A tryptophan on one of the target's helices was the landmark of this site, which also offered tyrosines, isoleucines and an aspartate. The target was alpha-ribazole phosphatase from an unclassified Candidatus Omnitrophota organism, and the binder was a 93-residue minibinder. All structures and binding effects described here were computed, and none was measured.

Target sequence: MQPYTRNGIGFFLFKMKQLVLIRHAETDYNLKAKYCGFSNPPLNSKGILQAKKLKSKLIRFNLKVDRVYSSDLKRALETAEIIFPNKHLELNSDFREMNFGIFEGLNYQEIMQKYPQIYIRWIDEPLNTTLPKGEGLMDLFRRVKRGLSKIFTQDKAETVAIVTHAGPIRIILCEILNYKLEHFWKIKQDISALNIINYPKNLAPVIVKVNDTFHLMLKDI

Starting binder: MSAVSSASREKLLKILGGVVDQIRQNGDYEATEEEARFMKSALVKQLRENPTEEGMEAMKALYRRMMRRVIDASEEEIDEAIEVLVALAREEE

Computed backbone of the complex, before any changes:
């Protein structure tokens, strides 16, 4: 049973025809391979360029967006402001990245050196591991599902964009694909990735694009 | 006396590079050889810290579950990587 179908048990009468999911552009934490959840760095100069390339791609696709939601974290908000400069942005903290707690600001080597047992357990049992001073995967799932459910049940817009982070996108795609949540590691979401899901009448959702970064290969920006 | 071939070490580093790629959650950059070697050293160290047969089997089971969750490798490839890690952990260092 898919919870986000037009005729599914969870969402019987929604108007959405298309959902657009965008991962924010690059920050210095990404460049330095550091975990970044609730930490709030801005886009770096390369990130600004990446967001501009994505904007150009959406114009070229003639992709018309009626409503824009964004994580309230700076990197997502700045990405959304660049891509949708003439749209009101609906900020929603439910779409923040996972709070990585003690991992925030550390790269994988620092984490493996300082917290090897916690890190391996987090990967082994992500549903049952809450990171010290942070969240677990189930906490992220619950708030992302809450934010998405409100959009489906309360927003009358037909094309909705959400500018967010890798974790929330992976969760949403797991729900749409009916994957077990503990396998969310296997859904790759690169910097400034574009994902598009269509909701045709009386049919299951159709994934049109997943992790699309072709705009980063364009030379005309 | 190392019985682990260069070919076996290379295959292990490819697997561990894949694991690092998936678990970093930090951007689009592929794992470096240095990052893969660091993962190898960390896992070998944990095996050496659990030298009983029970400890080694528990660590092997944990590593198998971890790799299965994050990479798209065959069970044979995962088992080979784990046996290379065990062999490295049993070498005199």
């Amino acid at each position: 049973m898919q919870p986000y179908t037009r005729n599914g048990i969870g969402f019987f009468l929604f108007k959405m025809k298309q959902l657009v999911l965008i991962r924010h552009a690059e920050t210095d934490y990404n460049l330095k391979a550091k975990y970044c959840g609730f930490s709030n760095p801005p886009l770096n100069s390369k990130g600004i360029l990446q967001a501009k390339k994505l904007k150009s791609k959406l114009i070229r696709f003639n992709l018309k967006v009626d409503r824009v939601y964004s994580s309230d974290l700076k990197r997502a908000l700045e990405t959304a402001e660049i891509i949708f400069p003439n749209k009101h942005l609906e900020l929603n903290s439910d779409f923040r990245e996972m709070n990585f707690g003690i991992f925030e600001g550390l790269n994988y080597q620092e984490i493996m050196q300082k917290y090897p047992q916690i890190y391996i357990r987090w990967i082994d049992e992500p549903l049952n591991t809450t990171l010290p001073k942070g969240e677990g995967l189930m906490d992220l799932f619950r708030r992302v599902k809450r934010g998405l459910s409100k959009i489906f049940t309360q927003d009358k817009a037909e094309t909705v964009a959400i500018v967010t982070h890798a974790g929330p996108i992976r969760i949403i795609l797991c729900e749409i694909l009916n994957y077990k949540l503990e396998h969310f590691w296997k859904i790759k979401q690169d910097i400034s990735a574009l994902n598009i899901i269509n909701y045709p009448k009386n049919l299951a959702p159709v994934i049109v694009k997943v992790n699309d970064t072709f705009h980063l290969m364009l030379k005309d920006i | 006396m190392s019985a682990v071939s260069s070919a076996s070490r290379e295959k292990l580093l490819k697997i561990l590079g894949g694991v690092v790629d998936q678990i970093r959650q930090n951007g689009d950059y592929e794992a470096t050889e240095e990052e893969a070697r660091f993962m190898k050293s960390a896992l070998v160290k944990q095996l050496r810290e659990n030298p009983t047969e029970e400890g080694m089997e528990a660590m092997k089971a944990l590593y198998r579950r971890m790799m299965r969750r994050v990479i798209d490798a065959s069970e044979e490839e995962i088992d080979e990587a784990i046996e290379v890690l065990v062999a490295l952990a049993r070498e005199e260092e």

Each mutant was made from the parent, the best design up to that point. Replacements always refer to the binder.

The first mutant combined Y29M and E35Q. Loop residue Tyr29 had hydrogen-bonded to target Glu26 and touched Leu31, while Glu35 on helix 2 lay against target Tyr108 with a backbone hydrogen bond. Next to the parent, the mutant was predicted to bind worse. It could not be placed reliably, and neither replacement could be blamed alone.

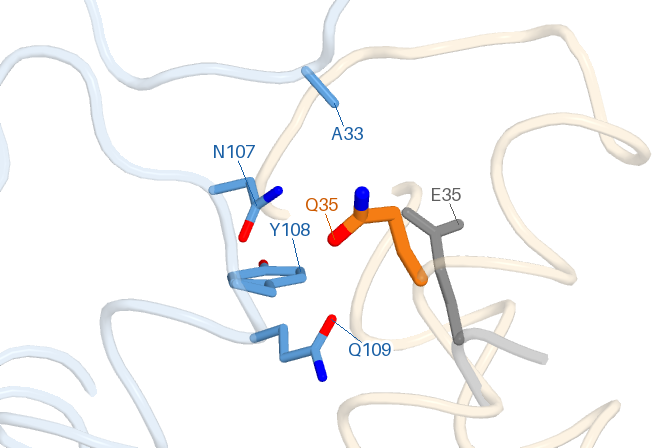
E35Q near target Ala33, Asn107, Tyr108 and Gln109, with the old side chain gray, the new one orange and target residues blue. Here and below, any dashes link polar atoms that lie close in one sampled model; only those that persist from model to model count as bonds in the text.

Y29F came with V70I. Tyr29 had its bond to target Glu26, and Val70 on helix 3 rested on target Trp185. When both were introduced, predicted binding declined sharply, leaving no dependable pose. Both mutants at position 29 lacked the tyrosine hydroxyl, a possible cause that neither isolated.

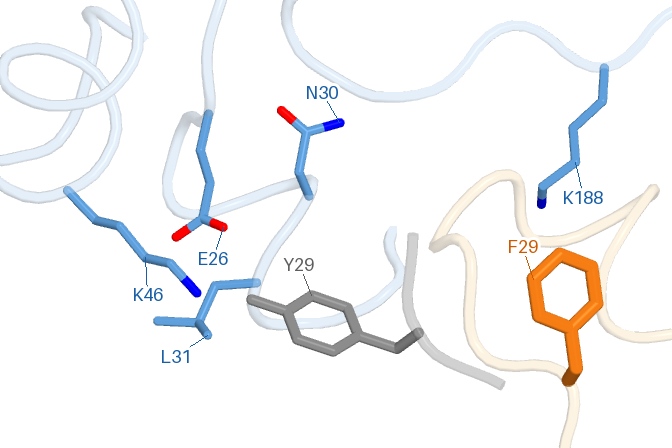
Y29F, laid onto the parent's pose, near target Glu26, Asn30 and Leu31.

I23V shortened a helix 1 residue that touched target Tyr119 and Ile123 and made a backbone hydrogen bond to Tyr35. Once it was in the sequence, computed affinity was lower. The binder's placement was uncertain, so contacts offered no explanation.

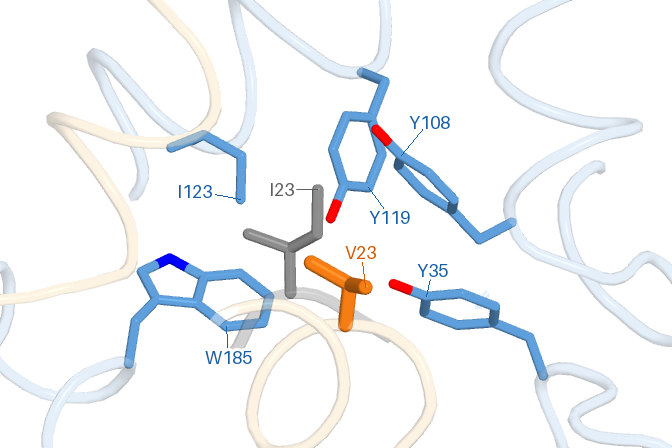
I23V among target Tyr35, Tyr108, Tyr119, Ile123 and Trp185.

F38I changed a helix 2 residue lying across target Tyr108, Gln109 and Gln113. Its modelled effect was improved binding, and the mutant became the parent. Ile38 kept Tyr108 and Gln109 and traded Gln113 for Met112. Binder Met39 also reached Met112, while binder Leu62 lost target Ile120. The smaller, branched side chain may have let helix 2 settle toward the target methionine.

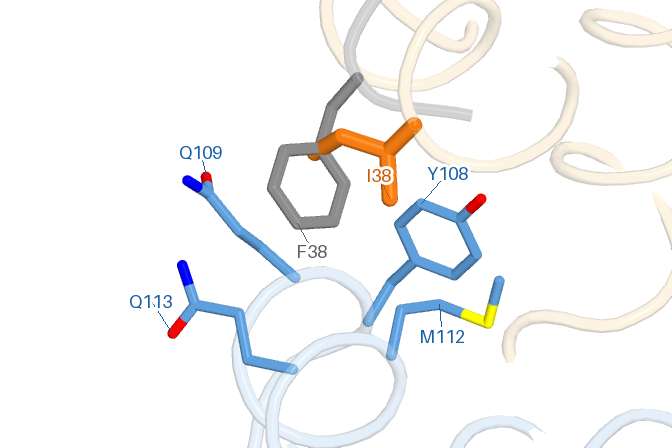
F38I beside target Tyr108, Gln109, Met112 and Gln113.

N26R and R65Q came next. Loop residue Asn26 had touched target Ala33 and hydrogen-bonded to Asn30 and the Lys34 backbone, while Arg65 on helix 3 formed a salt bridge with target Asp124. In predicted binding, the mutant fell far short of the parent. No trustworthy complex emerged. Arginine may have been too long for the loop's hydrogen bonds, or the lost charge at position 65 may have mattered.

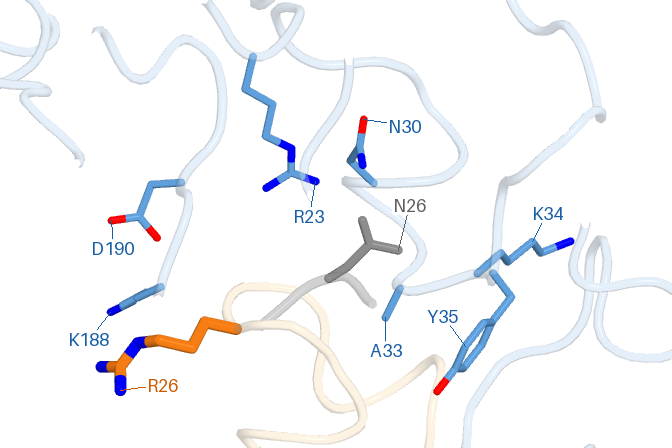
N26R, laid onto the parent's pose, near target Asn30, Ala33, Lys34 and Tyr35.

L62F and R69A both altered helix 3. Leu62 had touched target Asp124. Arg69 had held that aspartate through a salt bridge and a hydrogen bond to its backbone, and lay against target Pro126, Glu182 and Trp185. Introducing the pair gave a decline in predicted binding. Phe62 added target Ile120, but Ala69 only grazed the target. Losing the arginine's interactions was the likelier cause, though it was not tested alone.

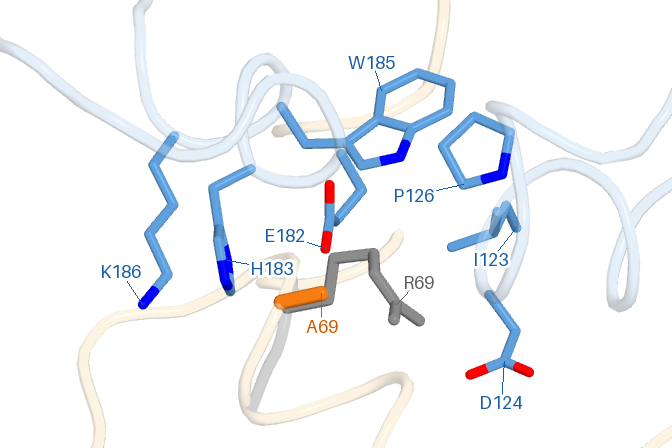
R69A facing target Asp124, Pro126, Glu182 and Trp185.

Q22A was paired with A73L. Gln22 on helix 1 had just brushed target Trp185, and loop residue Ala73 had no lasting contact. The mutant was predicted to bind about as well as the parent, which was retained. Neither new residue engaged the target steadily, which may explain the indifference, although binder Asn26 and Met39 lost some packing.

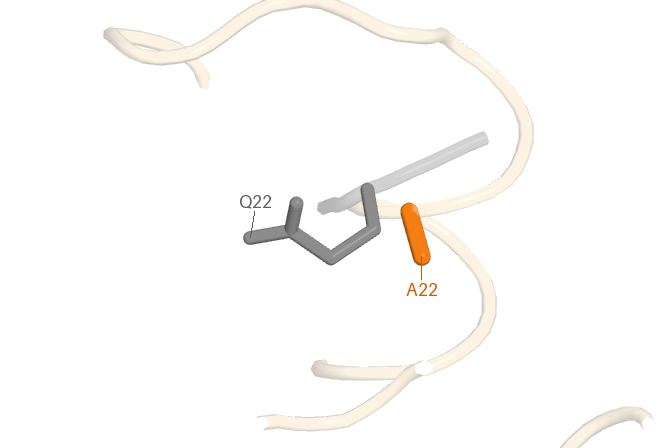
Q22A, with the parent laid onto the new pose and no target residue close enough to draw.

L62K replaced the leucine that touched target Asp124. When it was introduced, predicted binding improved, and it was carried forward. Lys62 still lay against Asp124, and its positive charge plausibly suited that acidic neighbour, although no salt bridge appeared. Elsewhere, binder Gln25 gained a hydrogen bond to the target Cys36 backbone, and binder Gln46 reached target Ile120.

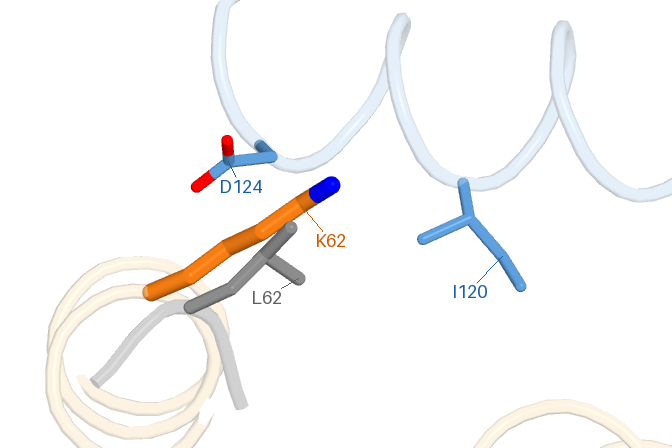
L62K beside target Ile120 and Asp124.

Q22A and I23V then recurred together. Gln22 had skimmed target Arg170 and Trp185, while Ile23 touched target Tyr119, Ile123 and Trp185 and bonded to Tyr35. With both in the sequence, computed affinity was higher, making this the parent. Contacts at both positions were unchanged, but binder Lys62 now formed a salt bridge with target Asp124, which binder Met66 also touched. Since I23V alone had hurt the starting design, its effect apparently depended on Ala22 or on the replacements adopted since.

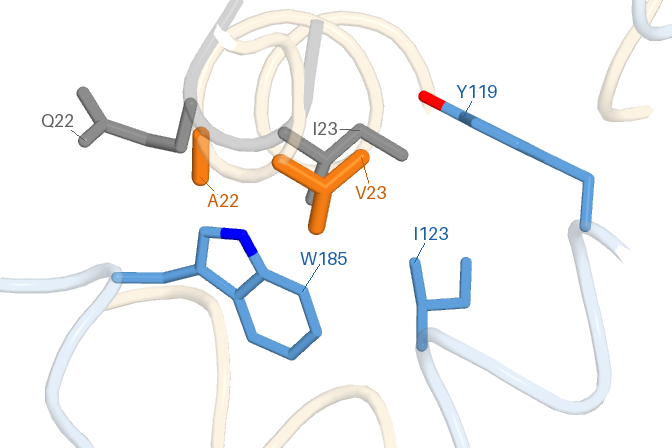
I23V and Q22A with target Tyr119, Ile123 and Trp185.

V20A and A22H both lay on helix 1. Val20 had leaned on target Tyr108, and Ala22 had scarcely reached target Arg170 and Trp185. The modelled effect was greatly reduced binding. Ala20 still touched Tyr108, and His22 pressed on Trp185. Binder Met39 and Arg68 lost their backbone hydrogen bonds to target Tyr108 and Lys186, respectively, and the Asp124 salt bridge passed from binder Lys62 to Arg65. Shrinking one side chain while enlarging another may have shifted the binder.

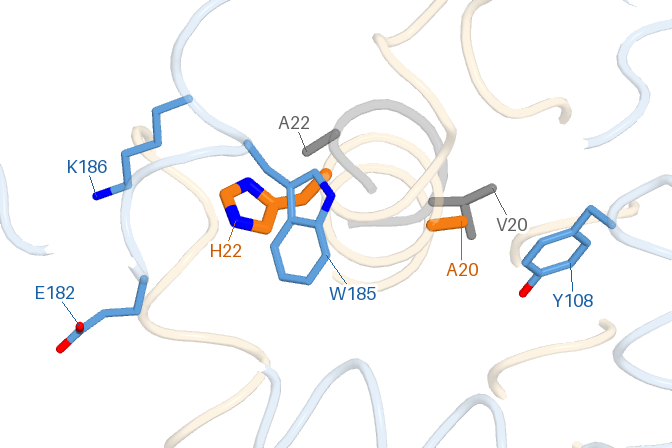
A22H and V20A with target Tyr108, Glu182, Trp185 and Lys186.

L43K changed a helix 2 leucine that sat against target Ile120. In predicted binding, the mutant trailed the parent by a wide margin. No reliable pose was found, perhaps because a charge was costly to bury against isoleucine.

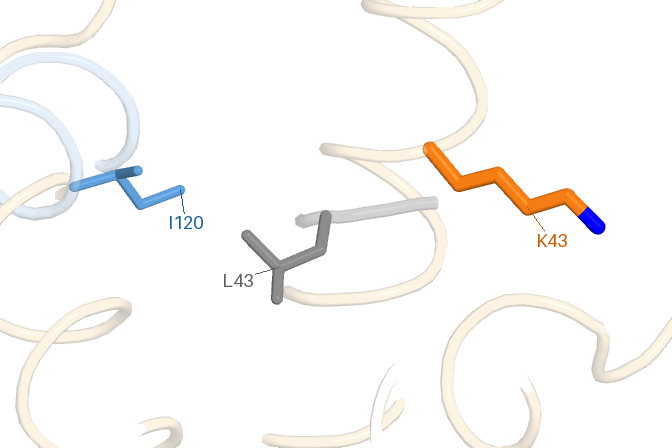
L43K, laid onto the parent's pose, beside target Ile120.

E35R reversed the charge of a residue that touched target Tyr108 and Gln109 and made a backbone hydrogen bond to the tyrosine. Introducing it brought a steep decline in predicted binding, with no settled pose. Glutamate's charge or shape may have mattered, which would also fit the earlier mutant containing E35Q, but its contacts showed no salt bridge to explain this.

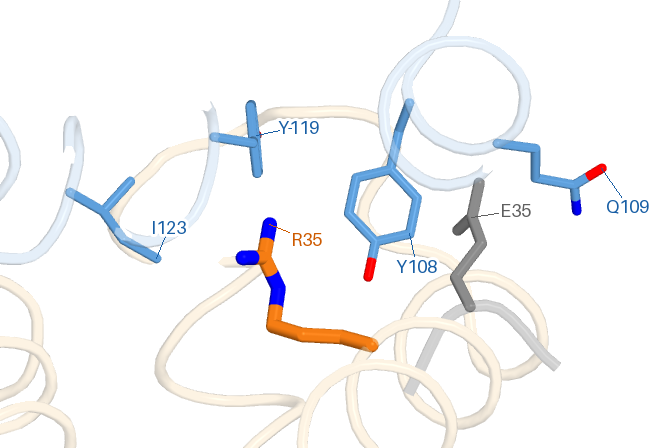
E35R, laid onto the parent's pose, with target Tyr108, Gln109, Tyr119 and Ile123.

L43N put a neutral amide in place of the leucine on target Ile120. Next to the parent, it was predicted to bind far worse, and its placement was unresolved. Together with L43K, this suggested a need for a nonpolar side chain, either to cover Ile120 or to support the binder's own fold.

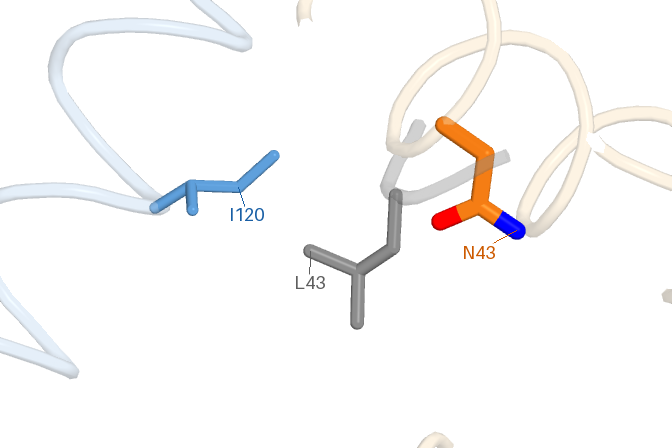
L43N beside target Ile120.

A42Y came with I71L. Ala42 on helix 2 had hardly reached target Met112 and Ile120, and loop residue Ile71 had grazed target Lys186. When both were introduced, predicted binding improved, and both were kept. Tyr42 spread over target Met112, Pro116, Gln117 and Ile120, whereas Leu71 stayed marginal. Binder Met66 picked up Ile120 as Leu43 and Gln46 let it go, and binder Arg65 regained its salt bridge. The ring probably covered surface that alanine could not, though neither replacement was tested alone.

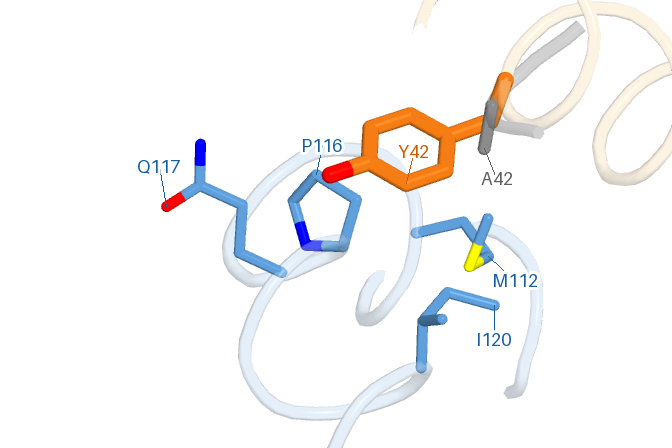
A42Y with target Met112, Pro116, Gln117 and Ile120.

V20I enlarged the valine resting on target Tyr108. Once it was in the sequence, computed affinity was about unchanged, and the parent stayed. Ile20 kept the same partner. Binder Val23 gained target Trp122 but lost its bond to Tyr35, and loop contacts also shifted, so gains and losses may have cancelled.

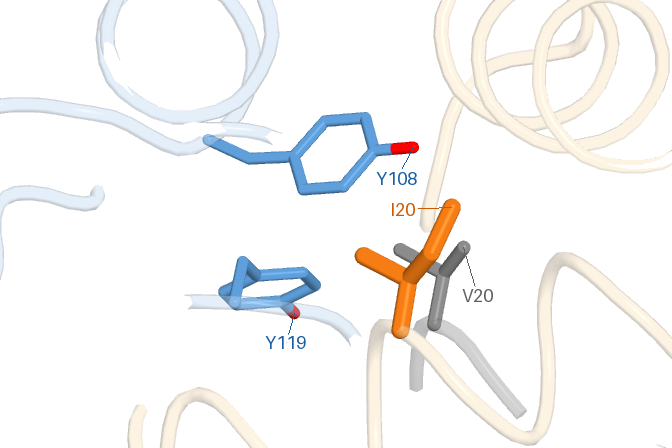
V20I beside target Tyr108 and Tyr119.

The best design carried Q22A, I23V, F38I, A42Y, L62K and I71L. Its interface was modelled with confidence, and it was predicted to bind far better than the start.

Final binder: MSAVSSASREKLLKILGGVVDAVRQNGDYEATEEEARIMKSYLVKQLRENPTEEGMEAMKAKYRRMMRRVLDASEEEIDEAIEVLVALAREEE

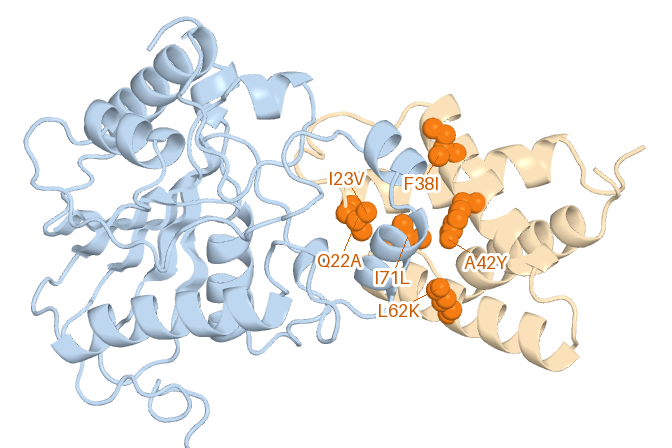
The final complex, with the target pale blue, the binder pale orange and side chains that differ from the start as orange spheres.

The predictions favored a binder that covered the target's nonpolar surface around Tyr108, Met112 and Ile120. That meant valine or isoleucine at binder position 20, isoleucine over phenylalanine at 38, and probably a large ring at 42, alongside Glu35 and Met39. On helix 3, they favored positive side chains at 62, 65 and 69 around target Asp124, with Met66 on the target's isoleucines and Val70 on its Trp185. Binder Val23 and the polar loop after it held the region around target Tyr35. The predictions went against lysine or asparagine at 43 and arginine at 35. On the weaker evidence of paired replacements, they also discouraged shrinking Val20 or Arg69, placing histidine at 22, and disturbing Asn26, Tyr29, Arg65 or Val70.